User: Which surface does this minibinder cover on its target, glutamate-tRNA ligase from Eggerthellaceae?

Target: MFDGPNVTLDEKSVAKVLTKEGARADEVLVAVRAILANESNPWECDPLQDACRALTETLDLKAKFIFQPIRVAVTGSQVSPPLFESIELMDRNDVVARIDYTLKTVFNK

Starting binder: SFLDNYDQDFDFDDDYVDFIIEYIERNRELIGRFSRRYLRLYRRFLLIIRRAIEEYEREIPKSDPDYEQFIRNKERLLRAINRALRALSQ

Computed backbone of the complex, before any changes:
Amino acid sequence: MFDGPNVTLDEKSVAKVLTKEGARADEVLVAVRAILANESNPWECDPLQDACRALTETLDLKAKFIFQPIRVAVTGSQVSPPLFESIELMDRNDVVARIDYTLKTVFNK
Amino acid sequence: SFLDNYDQDFDFDDDYVDFIIEYIERNRELIGRFSRRYLRLYRRFLLIIRRAIEEYEREIPKSDPDYEQFIRNKERLLRAINRALRALSQ
């Protein structure tokens, strides 16, 4: 699940979380990618979670609309072990690659 | 904790449960290759789901049209979770 840059996206999770009307998941994932790709952000659970949570104010979205798109992009699923503890165990470049794959595959970006 | 990191829908319909069972079964063959830290996260995930089942069971009325689907799915999911928890204790 958390090894390498490749992710298999569950079709139901994509529909429920990423392409659901009002989710704005492409905007969320673009902003999250910028945070996670920034090497100035320590690759640690709490700082990463805090940086992503701040997007609730920037994008005017509830926290679940920030975190669930990340969960699907990174793990392929709307359910997973605790997200940012899992991300901390992964390689930064692999996480960014999974987000890029999701943006391209789901949103043609 | 589950509450710290999840905004998840636990309605336990066929599609949701099928997905979780498939996830658990795929990971069962990989348990010996997981890091110690990941194994603790995975065990916690399994326990969170089991707790969510118990809470959902207390709340769903027997008259709910989905009650029988839930009872079948509870049994399927608990079998997968308990088998995975036993594998983790080895």

Advisor: It covers the target's loop from Ser77 to Pro82, the neighbouring helix bearing Glu85, Glu88 and Leu89, and residues near the N-terminus. All structures and binding effects here come from computation, not experiment.

User: Is the predicted effect of L3N+F19M+Y23E on affinity positive, negative or null?

Advisor: Positive, so this candidate becomes the parent. In the binder's first helix, Met19 keeps target Asp10 but gives up Ser77 and Val79, while Glu23 keeps target Met1 but loses Pro81. Loop position 3 makes no steady contact either way. Elsewhere, binder Phe10, Tyr16 and Ile48 gain packing, which may compensate, but no single replacement can be credited.

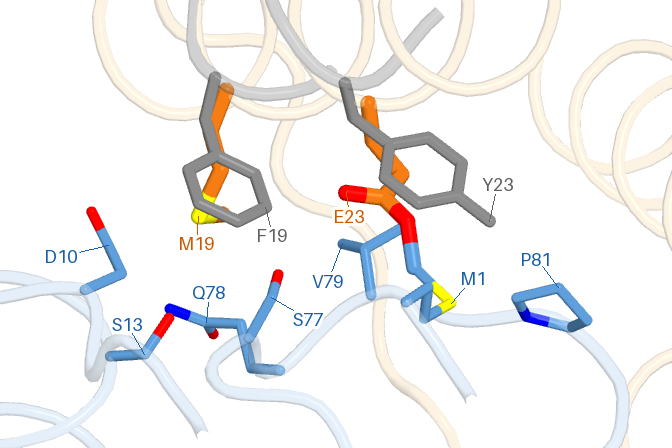
F19M and Y23E near target Met1, Asp10, Val79 and Pro81, with old side chains gray, new ones orange and target residues blue. Only one of the repeated predictions is pictured each time, with dashes for its possible hydrogen bonds; the text goes by what most predictions agree on, which may be fewer bonds.

User: Which is predicted to bind more tightly, Q8H or the parent?

Advisor: They look equivalent, and the parent stays. Like glutamine, histidine in this binder loop lies against target Arg71 and hydrogen-bonds to the Ser80 backbone. It also reaches Val79, though other contacts slip.

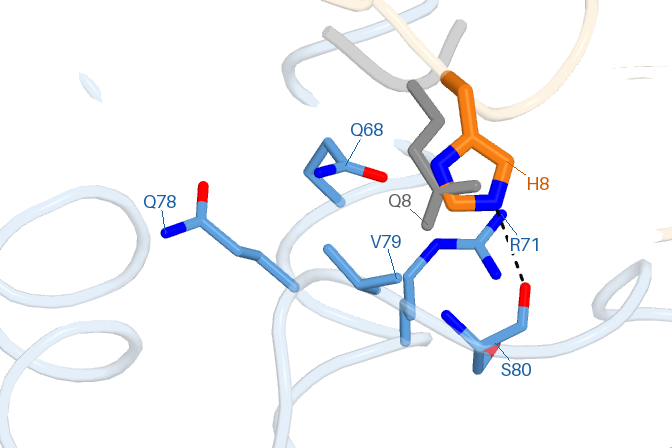
Q8H beside target Arg71, Val79 and Ser80.

User: What is the expected outcome of R37F?

Advisor: Probably diminished binding. Arg37, in the binder's second helix, pairs with target Glu88 and rests against Leu89. The candidate has no reliable pose, but a rigid, nonpolar ring may sit poorly beside that acid.

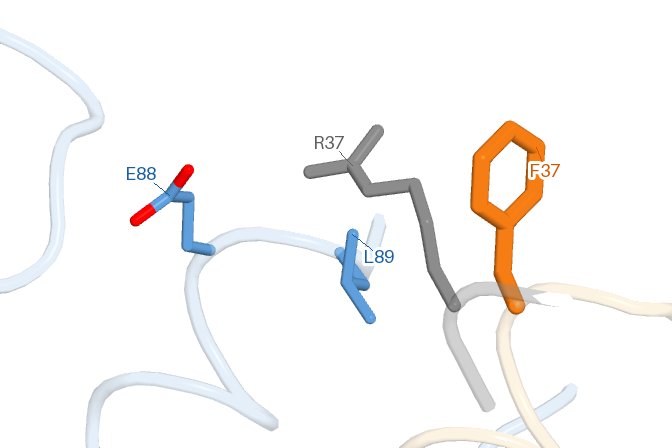
R37F beside target Glu88 and Leu89.

User: Is D9M+D11E+Y16H likely to harm binding?

Advisor: No, it is predicted to be neutral, and is not kept. Binder loop positions 9 and 11 lose their salt bridges to target Lys64 and Lys16. In the first helix, His16 only grazes target Lys16, whereas tyrosine also touched Lys12 and hydrogen-bonded to Gln78. These contacts therefore seem dispensable.

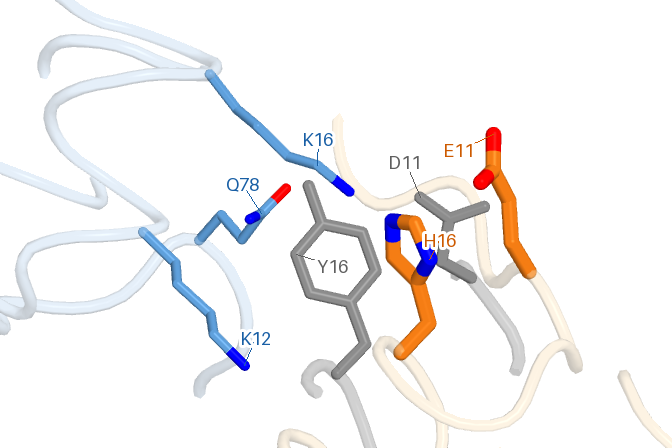
Y16H and D11E near target Lys12, Lys16 and Gln78.

User: What effect is predicted for F10Y+L41K+R44H?

Advisor: A strongly negative one, with no dependable pose. In the parent, Phe10 touches target Val79, Leu41 nestles against Pro82, Glu85 and Leu89, and Arg44 pairs with Glu85. Putting a charge into that second-helix packing while removing the arginine could be costly.

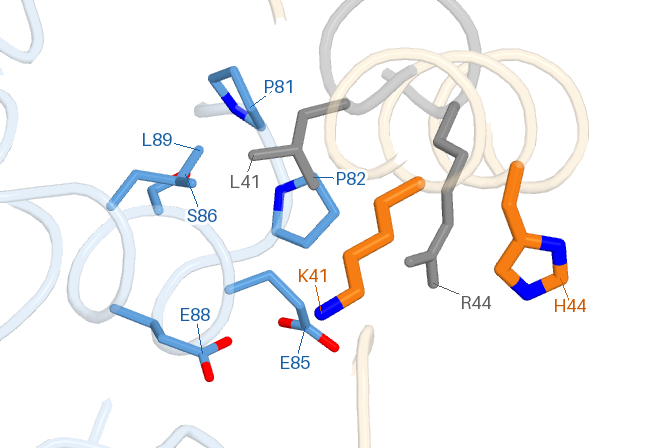
L41K and R44H near target Pro82, Glu85 and Leu89.

User: How does Y38F+L41A compare with the parent?

Advisor: The parent is predicted to bind far more tightly. Binder Tyr38 lies on target Phe2 and Leu89, next to Leu41. No convincing pose emerges, so either the missing hydroxyl or the space left by alanine could be responsible.

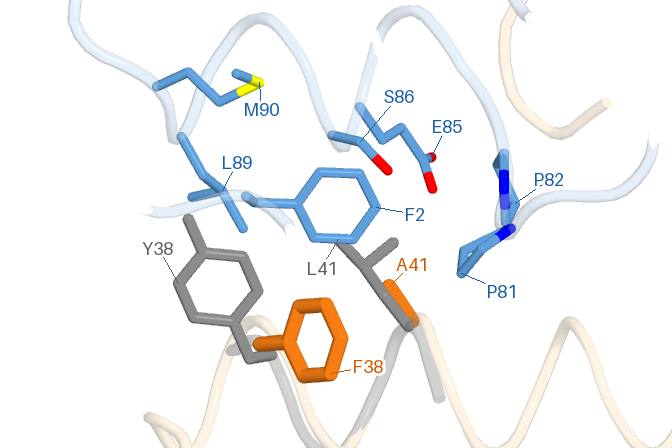
L41A and Y38F laid onto the parent's pose, near target Phe2, Pro82 and Leu89.

User: What should we expect from Y6F+E23D+L41A?

Advisor: Probably much weaker binding. The binder loses the hydroxyl of Tyr6, a loop residue on target Pro82, and shortens Glu23, which touches Met1. The new pose is uncertain, but the recurrence of L41A casts suspicion on it.

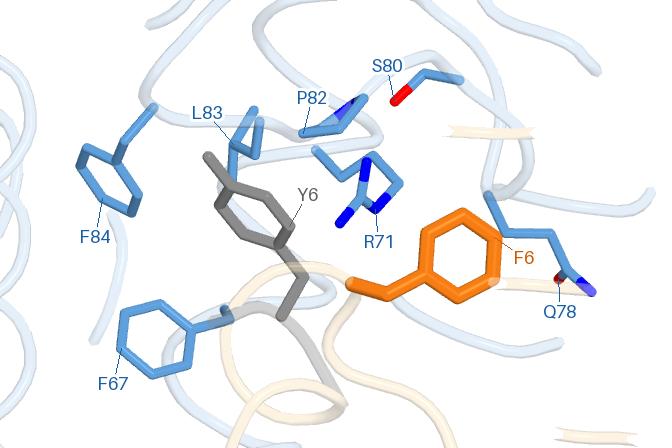
Y6F near target Arg71, Ser80 and Pro82.

User: Is Q8Y+D9E+R37Q likely to be harmful?

Advisor: No, predicted binding is about the same, so the parent remains. Binder Tyr8 retains the hydrogen bond to the target's Ser80 backbone, and Glu9 still pairs with Lys64. Gln37 keeps target Leu89 without the Glu88 salt bridge, while the pose shifts and binder Asp7 pairs with Arg71. Position 37 apparently can do without a charge in this setting.

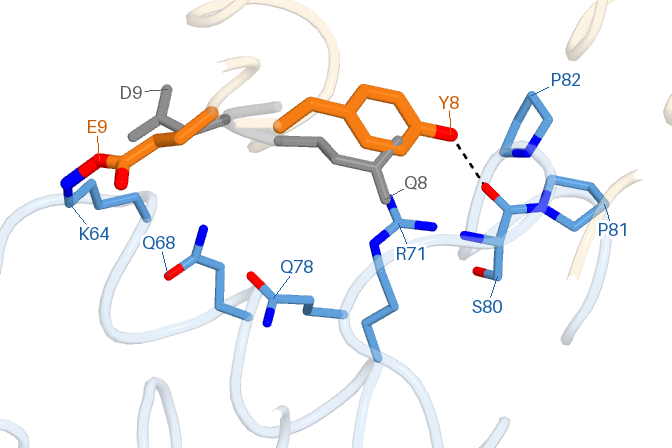
Q8Y and D9E near target Lys64, Arg71 and Ser80.

User: Is Q8L+D15N+L41A predicted to be positive, negative or null?

Advisor: Negative, without a trustworthy pose. Leu8 has no polar side chain to offer target Ser80, and Asn15, in the first helix, lacks the charge that paired with Lys12. Alanine again removes bulk at binder position 41, though its share is unclear.

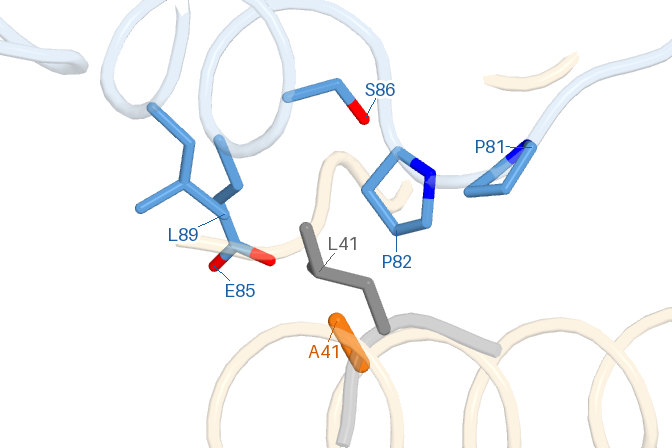
L41A laid onto the parent's pose, near target Pro82, Glu85 and Leu89.

User: Which should bind more tightly, Y6V+F10P+E23F or the parent?

Advisor: Neither, by prediction, so nothing is carried forward. The pose shifts, and binder positions 6 and 10 let go of target Pro82 and Val79. Phe23 extends from target Met1 across Val79, Ser80 and Pro81, perhaps balancing those losses with nonpolar packing.

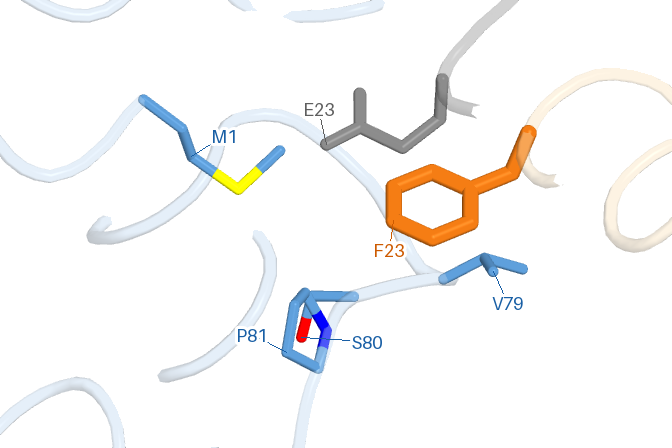
E23F against target Met1, Val79, Ser80 and Pro81.

User: What is the expected outcome of Y6R+M19Q+L41Y?

Advisor: Probably greatly diminished binding, and the pose is unresolved. The binder's packing on target Pro82 and Asp10 would fall to the more polar Arg6 and Gln19. Tyr41 may also be too bulky for the space leucine occupies.

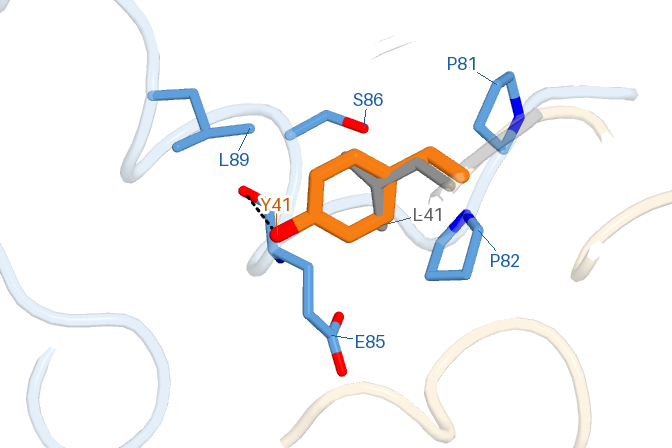
L41Y near target Pro82, Glu85 and Leu89.

User: Is D11N+R37A+F45Q likely to hurt?

Advisor: Yes, it is predicted to be very harmful, with no reliable pose. The binder loses the charges that paired with target Lys16 and Glu88, plus the second-helix ring covering Val79, Ser80 and Pro81. Both salt bridges have been lost in neutral candidates, so I suspect the ring.

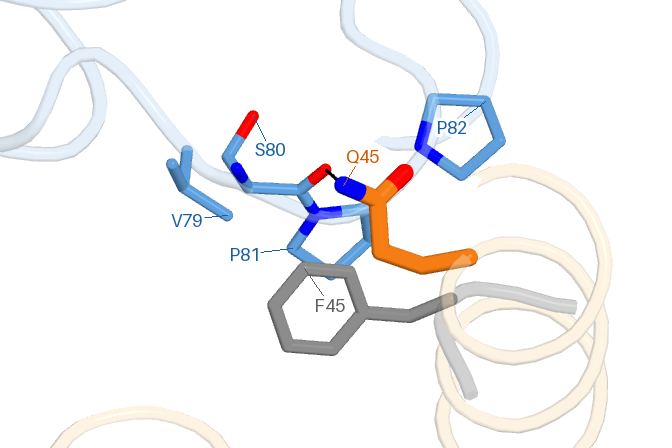
F45Q beside target Val79, Ser80 and Pro81.

User: What is the predicted effect of F2E+D11E?

Advisor: Positive, making this the new parent. Binder loop position 2 has no steady contact before or after, and Glu11 preserves aspartate's salt bridge to target Lys16. The pose shifts and some packing disappears, so the contacts do not explain the gain.

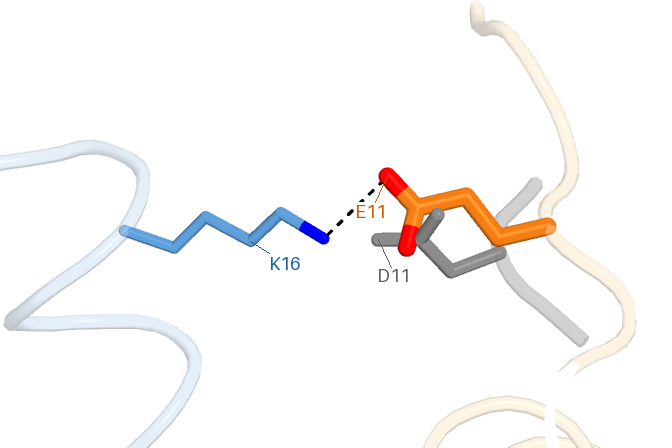
D11E beside target Lys16.

User: How does L39R compare with that parent?

Advisor: L39R is predicted to bind far more tightly and is carried forward. Neither side chain at this second-helix position steadily touches the target. However, binder Asn3 now hydrogen-bonds to target Arg53 through its own backbone, and packs against Ala63 while bonding to that residue's backbone. The benefit seems indirect, perhaps through how the binder's opening loop settles.

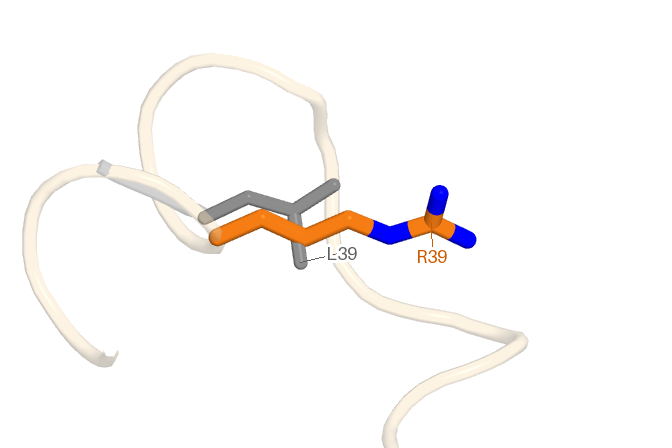
L39R, with no target residue close enough to draw.

User: What is expected of M19T+I20F+F45Y?

Advisor: Probably much weaker binding. Binder Thr19 only brushes target Gln78 and Val79, where methionine packed. Phe20 keeps isoleucine's contact with Val79, but Tyr45 loses it, and binder Asn3 releases Arg53 and Ala63. Poorer coverage of the target's valine may contribute.

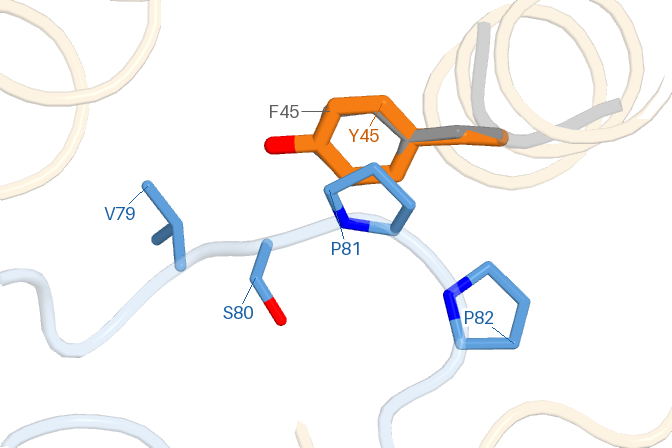
F45Y beside target Val79, Ser80 and Pro81.

User: Is Y42V+F45M likely to be harmful?

Advisor: Yes, predicted binding weakens. Binder Val42 hardly reaches target Pro81, which tyrosine covered, and Met45 keeps Ser80 and Pro81 but loses Val79. Binder Asn3 detaches too, and new contacts elsewhere apparently fail to compensate. Rings may suit this loop better.

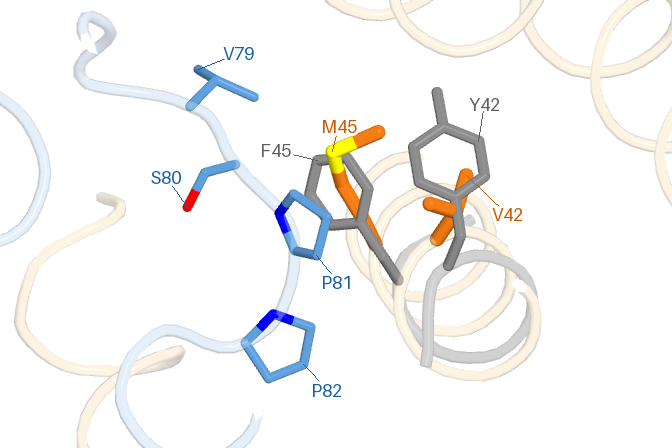
F45M and Y42V near target Val79, Ser80 and Pro81.

User: Which design comes out best overall?

Advisor: The one carrying F2E+L3N+D11E+F19M+Y23E+L39R, predicted to bind far better than the start.

Its sequence: SENDNYDQDFEFDDDYVDMIIEEIERNRELIGRFSRRYRRLYRRFLLIIRRAIEEYEREIPKSDPDYEQFIRNKERLLRAINRALRALSQ

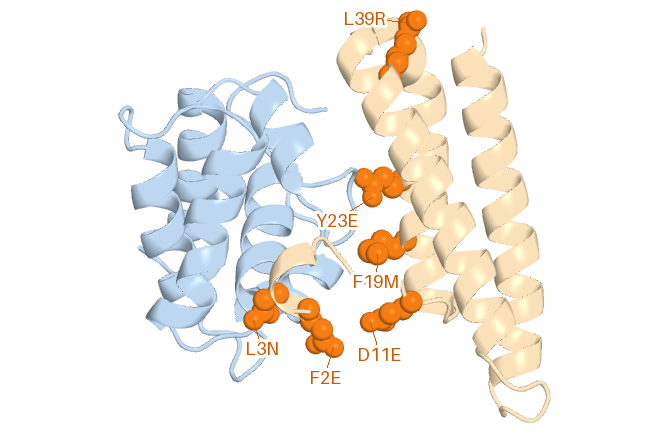
The final complex, with the target pale blue, the binder pale orange and side chains that differ from the start as orange spheres.

User: What does this target want from a binder?

Advisor: The predictions favor nonpolar coverage of target Val79, Pro81 and Pro82: leucine at binder position 41, phenylalanine at 45 and tyrosine at 38 and 42, supported by Tyr16, Met19, Ile20 and Ile48. Alongside, binder Arg37 and Arg44 meet target Glu88 and Glu85.

They also favor an opening loop that hydrogen-bonds to the target. Binder Asn3, Asp4 and Tyr6 reach target Arg53 through their backbones, Asp7 pairs with Arg71, and position 8 bonds to Ser80, whether as glutamine, histidine or tyrosine. Arg39 appears to help from outside the interface.

The predictions argue against phenylalanine at binder position 37 and against replacing Leu41 or Phe45. Every candidate altering either of those two fares worse, although each also carries other replacements.